The target was a bacterial DUF4440 domain-containing protein.

Target sequence: MTNEIENVRNVLCEWYVAMENHDTKKLAAALSDTFLLIEHDELLDGKYLIEMLSGEEDSTLVANLHDFHITVSGDTAWSTHRNSEVFTSPTKEPLALEFLETVVLIKKDGNWLMDRYHATRLSPAEI

Starting nanobody, numbered sequentially along the chain: QVQLVESGGGLVQAGDSLRLSCAASGRTLKNGAMGWFRQALGKEREFVAVIKWLSGRTYYTDSVKGRFTISRDNAKNTVYLQMNSLKPEDTAVYYCARISPRAIDLYSDPSFAEYWGQGTQVTVSS

Predicted complex (target, then binder):
């Protein structure tokens, strides 16, 4: 159903809005109890991810997720998409990063939760 | 907010050893990487060593392999650089840096560091 594709896309986009706003409660609420992140050669669970994101109020990450390929199958979904991020802090020039990501989601009590997150950083863009 | 403070620099002779420390304040570091960069007079800041916080894996620039060792102390939120067999070409200001987990594979490029310390001078005389 196309409404569920839009719901999945919104969960992914709104999670990055929460990150931009430093809303750690919203960030945590979007993760399943079994959440795992693969980032390069590291495997992180949801607890460690939220600890990483906490307390960075003097910096901002703005993400643009685009070129979505979303599949929904019952209470499971997966999205492959591009993520264009700009990280800003008071101490350096903005850092632009590009990613190709796959996220697996599970639906629990009517809510789509992220369960697996795998990101591959693409070649750095020059600023 | 994270603040990095280096210490342990000084004037030494070729062949001597020094140990640099970088204390991170504000937050306990749980991930990403901590590294050392150096900047000699008239040159650009260059990568020296990095330790990935979670895995403990370390990487070094070729010119310091076998002489320098990076290590961490989780309880003190501190990273160390043990510098042995120092040479005059090691003379530089040494900077501690924190590398974001999002850019952890770019640990050797100073443009991807999130936070920098003020630096500590190391001078090696012949």
């Amino acid at each position: 159903m196309t409404n569920e594709i839009e719901n999945v896309r919104n969960v992914l986009c709104e999670w990055y809005v929460a990150m931009e706003n430093h809303d750690t409660k919203k960030l945590a609420a979007a993760l399943s109890d079994t959440f795992l992140l693969i980032e390069h050669d590291e495997l992180l669970d949801g607890k460690y991810l939220i600890e990483m994101l906490s307390g960075e109020e003097d910096s901002t990450l703005v993400a643009n997720l685009h070129d979505f390929h979303i599949t929904v199958s019952g209470d499971t979904a997966w999205s492959t998409h591009r993520n264009s991020e700009v990280f800003t802090s008071p101490t350096k020039e903005p850092l632009a990063l590009e990613f190709l990501e796959t996220v697996v989601l599970i639906k629990k009590d009517g809510n789509w939760l992220m369960d697996r997150y795998h990101a591959t950083r693409l070649s750095p863009a020059e600023i | 907010q994270v603040q990095l403070v280096e210490s342990g620099g000084g004037l030494v002779q070729a062949g001597d050893s020094l140990r640099l420390s970088c204390a991170a304040s504000g937050r306990t570091l749980k991930n990403g990487a901590m590294g050392w960069f150096r900047q000699a007079l008239g040159k650009e800041r260059e990568f020296v060593a990095v330790i990935k916080w979670l895995s403990g894996r370390t990487y070094y620039t070729d010119s310091v392999k076998g002489r320098f060792t990076i290590s961490r102390d989780n309880a003190k939120n501190t990273v160390y650089l043990q510098m042995n067999s120092l040479k005059p070409e090691d003379t530089a200001v040494y900077y501690c840096a924190r590398i974001s987990p999002r850019a952890i594979d770019l640990y050797s490029d100073p443009s991807f560091a999130e936070y920098w310390g003020q630096g500590t001078q190391v001078t090696v005389s012949s």

All structures and binding effects described here were computed, not measured.

## Mutant 1: Arg27

The first mutation was arginine 27 to isoleucine in the binder's CDR1, where the arginine lay against target Gly55. Against the parent sequence, predicted binding was a tie, and the mutation was not kept. Ile27 rested on target Glu56, which lost its salt bridge to binder Arg98, so gain and loss may have cancelled.

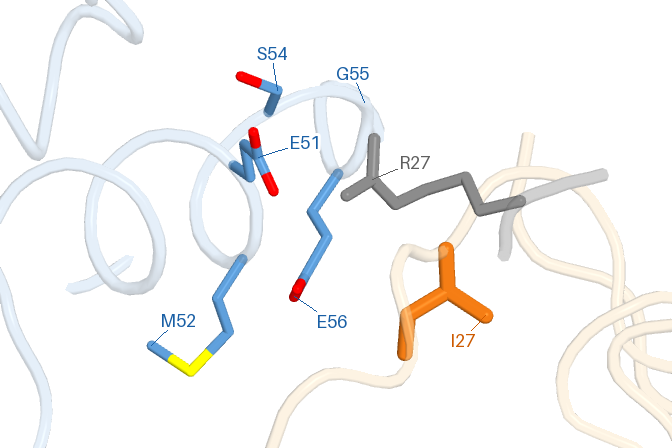
Arginine 27 (gray) to isoleucine (orange), with target residues including Gly55 and Glu56 in blue. Only one of the repeated predictions is pictured each time, with dashes for its possible hydrogen bonds; the discussion ignores those that don't recur across predictions.

## Mutant 2: Ala103 and Ser108

Alanine 103 to serine was paired with serine 108 to aspartate in CDR3. Ala103 touched target Leu97, while Ser108 had no lasting partner. The pair seemed not to matter for modelled binding and was dropped. Ser103 only grazed target Leu95, Leu97 and Arg121, and Asp108 found nothing to hold.

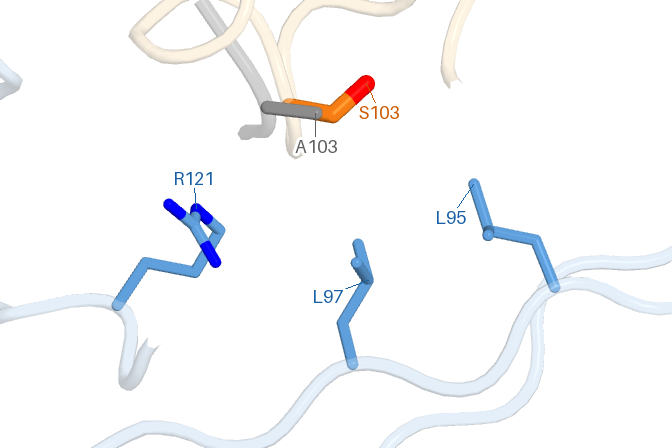
Alanine 103 to serine, beside target Leu95, Leu97 and Arg121.

## Mutant 3: Pro101

Proline 101 to tryptophan replaced a CDR3 residue that sat on target Met52. This binder was predicted to stick better than the parent sequence and took its place. Trp101 reached target Met19, Met52, Leu53, Glu56 and Leu61. Its large ring probably buried a mostly hydrophobic patch that proline was too small to cover.

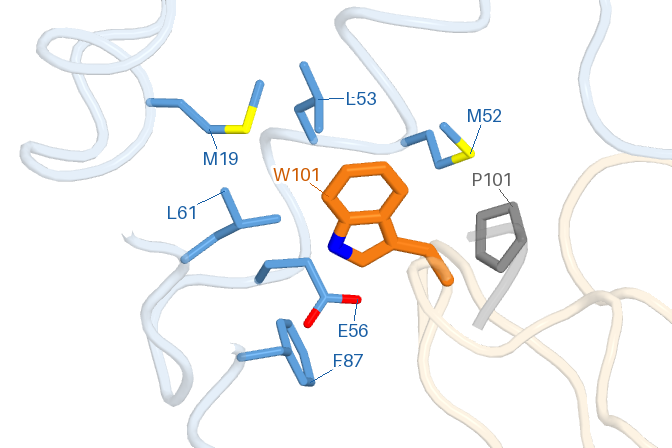
Proline 101 to tryptophan, among target Met19, Met52, Leu53, Glu56, Leu61 and Phe87.

## Mutant 4: Ser55

In CDR2, serine 55 to glycine removed a side chain hydrogen-bonded to target Glu42. Predicted affinity stayed about the same, and serine was retained. Gly55 just brushed target Tyr48, but binder Lys52 gained a salt bridge to target Glu42, which may have compensated.

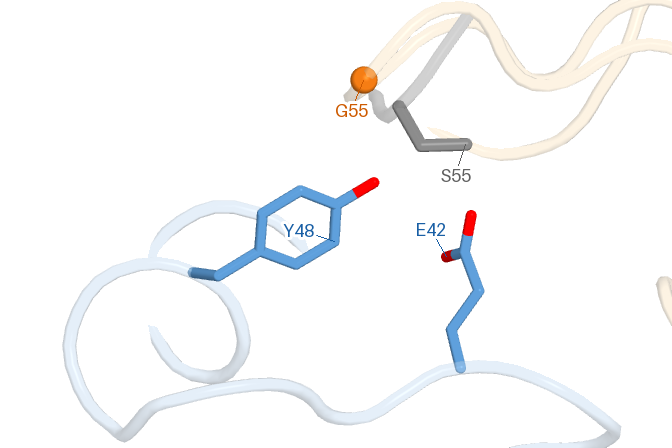
Serine 55 to glycine, with target Glu42 and Tyr48.

## Mutant 5: Leu54 and Phe112

Leucine 54 to proline in CDR2 came with phenylalanine 112 to tyrosine in CDR3. Leu54 contacted target Tyr48 and Glu51, and Phe112 contacted target Leu95. Against the parent sequence, the predicted advantage went to the mutant, and both mutations were carried forward.

Pro54 settled against target Leu44 and Tyr48, while Tyr112 stayed on target Leu95. Binder Trp53 gained packing and hydrogen bonds with target Tyr48. Proline's rigid ring may have held CDR2 in a favorable shape, but neither mutation was tested alone.

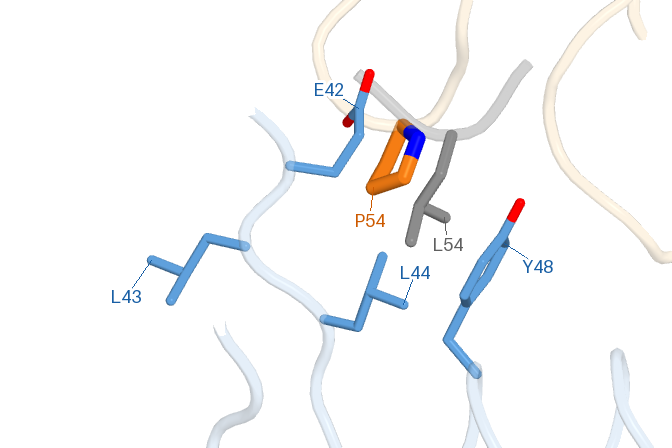
Leucine 54 to proline, with the old binder overlaid on the new pose, near target Glu42, Leu43, Leu44 and Tyr48.

## Mutant 6: Ser55

Serine 55 to alanine altered a residue that now held target Glu42 through side-chain and backbone hydrogen bonds. The change seemed to hurt computed binding and was discarded. Ala55 made no stable contact, and binder Trp53 lost a hydrogen bond to target Tyr48. Removing the hydroxyl without adequate compensation probably loosened CDR2.

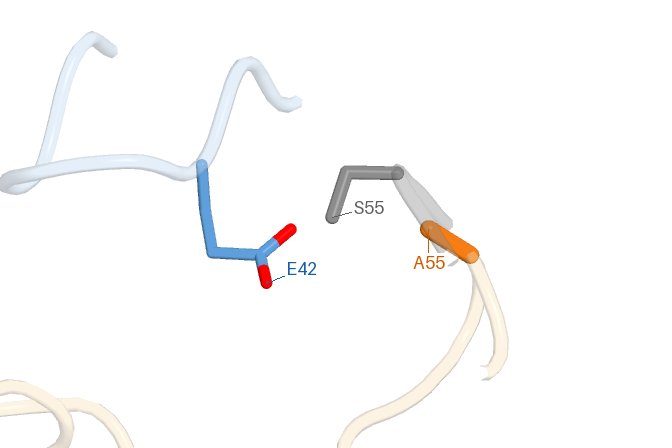
Serine 55 to alanine, beside target Glu42.

## Mutant 7: Leu106

Leucine 106 to alanine shortened a CDR3 side chain that leaned on target Arg121. The resulting binder was expected to stick less well than the parent sequence, so leucine stayed. Ala106 no longer engaged the target, and some CDR2 contacts also disappeared. Leucine's length was probably needed to reach the arginine, whose side chain offers nonpolar surface as well as charge.

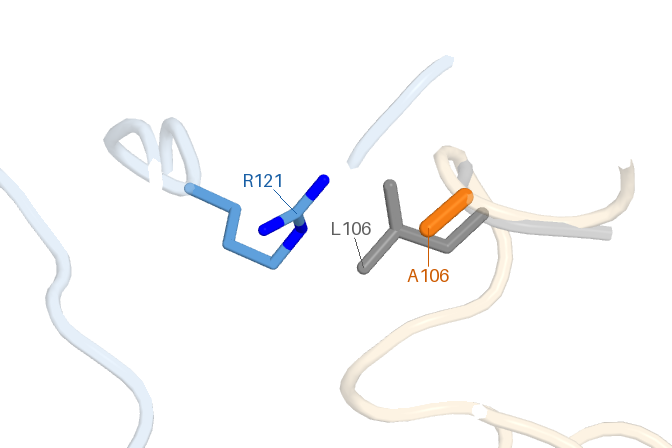
Leucine 106 to alanine, beside target Arg121.

## Mutant 8: Tyr115

Tyrosine 115 to methionine changed the end of CDR3, where the tyrosine only skimmed target Asp58. Predicted affinity was essentially unchanged, and the parent sequence stood. Met115 had no persistent partner, suggesting that the aromatic ring contributed little in this pose.

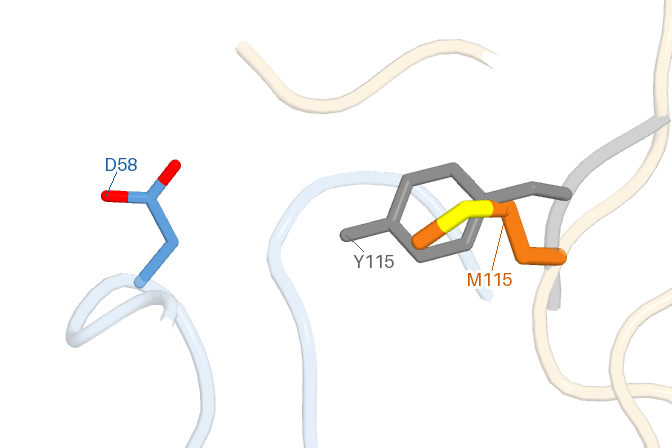
Tyrosine 115 to methionine, near target Asp58.

## Mutant 9: Arg27 and Lys52

Arginine 27 to threonine was combined with lysine 52 to glutamine. Arg27 lightly touched target Ser54, Gly55 and Glu57, while Lys52 in CDR2 formed a hydrogen bond with target His40 and a salt bridge with Asp41. The computed comparison with the parent sequence ended level, and neither mutation was adopted.

Gln52 lost the lysine's contacts, but Thr27 lay against target Glu56 and hydrogen-bonded to it. Binder Trp101 also added hydrogen bonds to target Glu39 and His40. These gains may have offset the losses in CDR2.

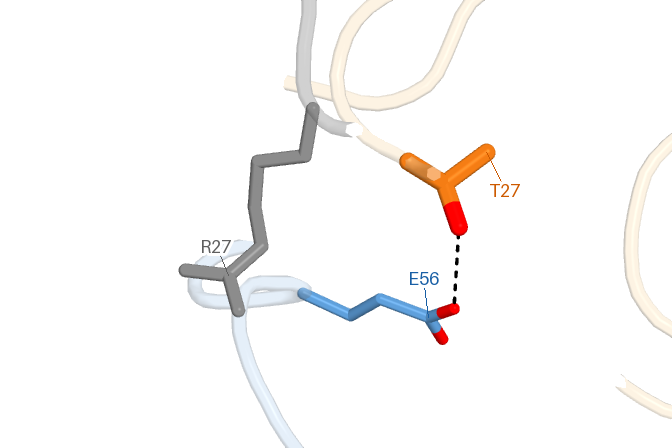
Arginine 27 to threonine, with the old binder overlaid on the new pose, beside target Glu56.

## Mutant 10: Ser55

Serine 55 to glycine was tried again, now with Pro54 and Tyr112 in place and the serine bonded to target Glu42. This time it appeared to hurt predicted binding, and it was rejected. Gly55 had no steady partner, and binder Trp53 lost its hydrogen bonds to target Tyr48. The CDR2 arrangement in this parent sequence apparently tolerated a flexible glycine less well than the earlier one had.

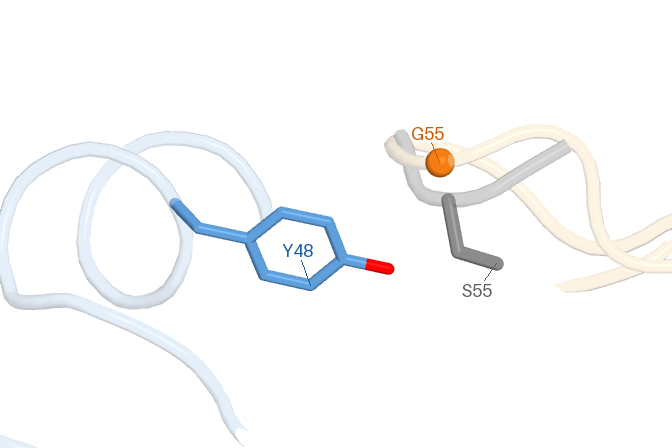
Serine 55 to glycine, with the old binder overlaid on the new pose, near target Tyr48.

## Mutant 11: Ser55 and Asp105

Serine 55 to glutamine came with aspartate 105 to glycine. Ser55 bonded to target Glu42, while Asp105 in CDR3 lay against target His40 and formed a salt bridge with Arg121. This binder was predicted to stick far worse than the parent sequence and was set aside.

Gln55 touched target Tyr48 instead, and Gly105 only grazed target His40 and Glu42. Losing polar anchors in both loops plausibly explained the large drop, although each mutation's share was unknown.

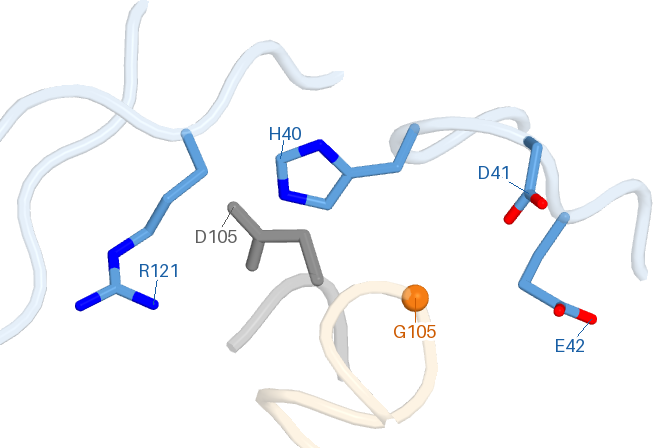
Aspartate 105 to glycine, with target His40, Asp41, Glu42 and Arg121.

## Mutant 12: Ser55 and Trp101

Serine 55 to isoleucine was paired with tryptophan 101 to asparagine. The serine held target Glu42, and the tryptophan covered target Met52 and Leu53. Predicted affinity went down, and neither mutation was kept. Ile55 made no lasting contact, and Asn101 retained only target Met52. A small polar residue probably suited that hydrophobic patch poorly, but the lost serine bonds could also have contributed.

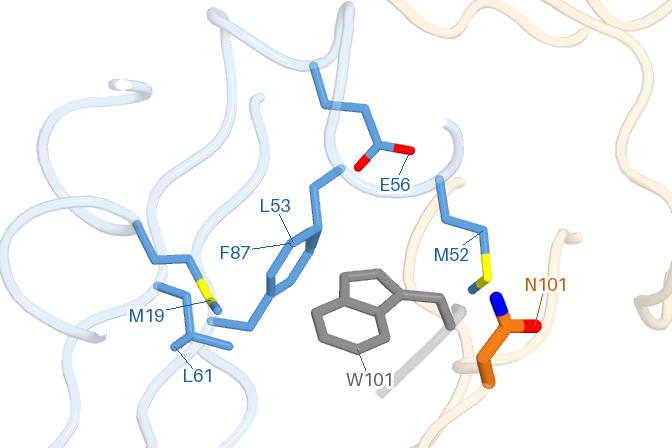
Tryptophan 101 to asparagine, among target residues including Met19, Met52 and Leu53.

## Mutant 13: Tyr115

Tyrosine 115 to aspartate replaced the ring that skimmed target Asp58. In computed binding, the advantage went to the parent sequence, which was retained. Asp115 found no stable partner, and binder Trp53 lost contacts with target Tyr48. Since neutral methionine had been tolerated, the likely problem was negative charge near the target's acidic Glu56–Asp58 loop.

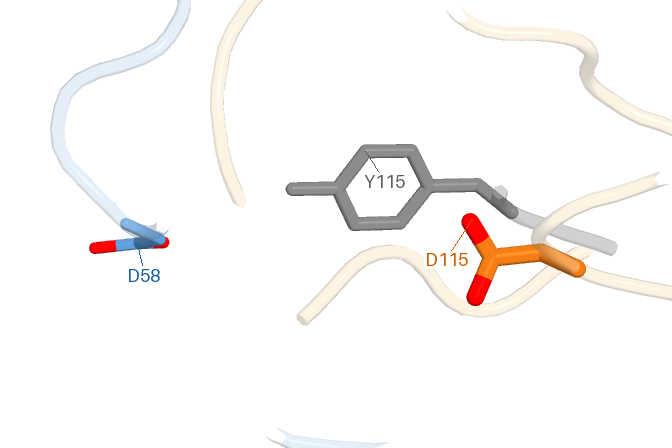
Tyrosine 115 to aspartate, near target Asp58.

## Mutant 14: Ser55

Serine 55 to tyrosine put an aromatic ring where the serine had bonded to target Glu42. It seemed to make little difference to modelled binding and was not carried forward. Tyr55 only brushed target Glu42, Leu43 and Leu44, while binder Arg57 gained a salt bridge to target Glu42. That may have compensated, though the contacts did not fully explain why tyrosine was tolerated and alanine was not.

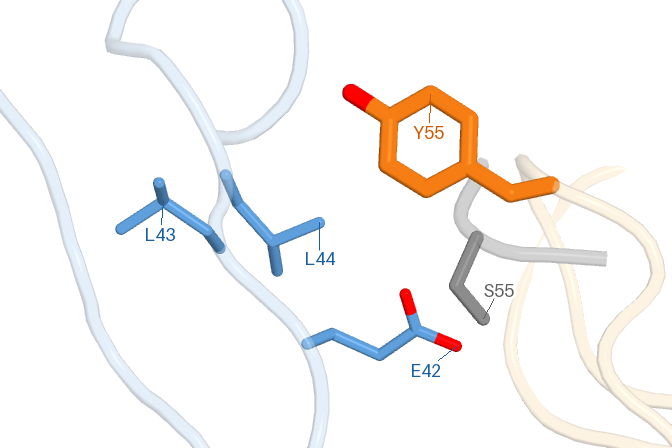
Serine 55 to tyrosine, beside target Glu42, Leu43 and Leu44.

## Mutant 15: Glu114

Glutamate 114 to threonine changed a CDR3 residue that rested on target Phe87, made a backbone hydrogen bond to target Thr91 and sat close to target Glu56. This binder was predicted to stick far better than the parent sequence and replaced it.

Thr114 stayed on target Phe87 and made a backbone hydrogen bond to target Ser89. Binder Asn31 traded its bond to target Glu56 for contacts with Tyr48 and Glu51. The gain probably came from relieving repulsion between the glutamates while preserving the packing.

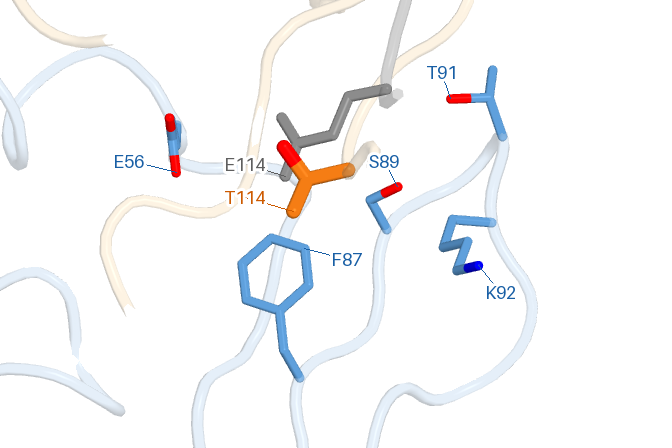
Glutamate 114 to threonine, with target Glu56, Phe87, Ser89, Thr91 and Lys92.

## Final design

Mutant 15 was the best design overall, with predicted binding far better than at the start. It carried leucine 54 to proline, proline 101 to tryptophan, phenylalanine 112 to tyrosine and glutamate 114 to threonine.

Final sequence: QVQLVESGGGLVQAGDSLRLSCAASGRTLKNGAMGWFRQALGKEREFVAVIKWPSGRTYYTDSVKGRFTISRDNAKNTVYLQMNSLKPEDTAVYYCARISWRAIDLYSDPSYATYWGQGTQVTVSS

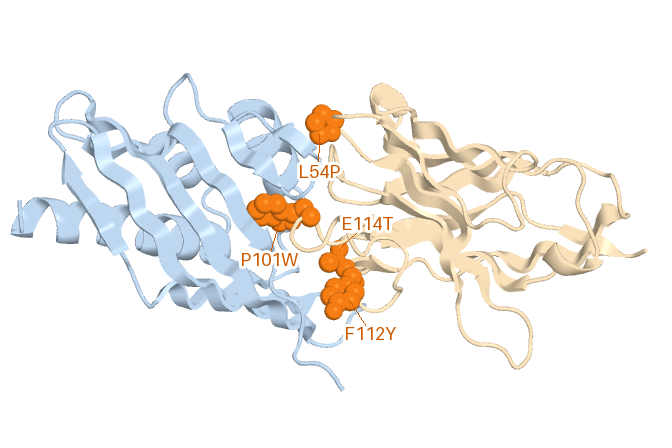
The whole final complex, with the target pale blue, the binder pale orange and the mutated side chains as orange spheres.

## What the predictions favored

In the binder's CDR3, the predictions favored a large hydrophobic ring at 101, where tryptophan ended up against target Met19, Leu37, Glu39, Leu49, Met52 and Leu53. They also favored neutral threonine at 114 on target Phe87, and a side chain as long as leucine at 106 on target Arg121. Binder Asp105 paired with that arginine and looked worth keeping, although it was changed only in a double mutant. Binder Arg102, never mutated, formed salt bridges with target Glu39, Glu85 and Glu101.

In CDR2, the favored arrangement placed Trp53 and Pro54 against target Tyr48, with Lys52 and Arg57 facing target Asp41 and Glu42. Pro54 was supported only jointly with Tyr112, which lay on target Leu95 and Leu97. Serine suited binder position 55 by bonding to target Glu42, and once Pro54 and Tyr112 were present, only tyrosine matched it among the replacements tried.

The predictions argued against acidic residues at binder positions 114 and 115, near the target's Glu56–Asp58 loop. They also disfavored trimming the side chains at 101 or 106, and placing alanine or glycine at 55 next to Pro54.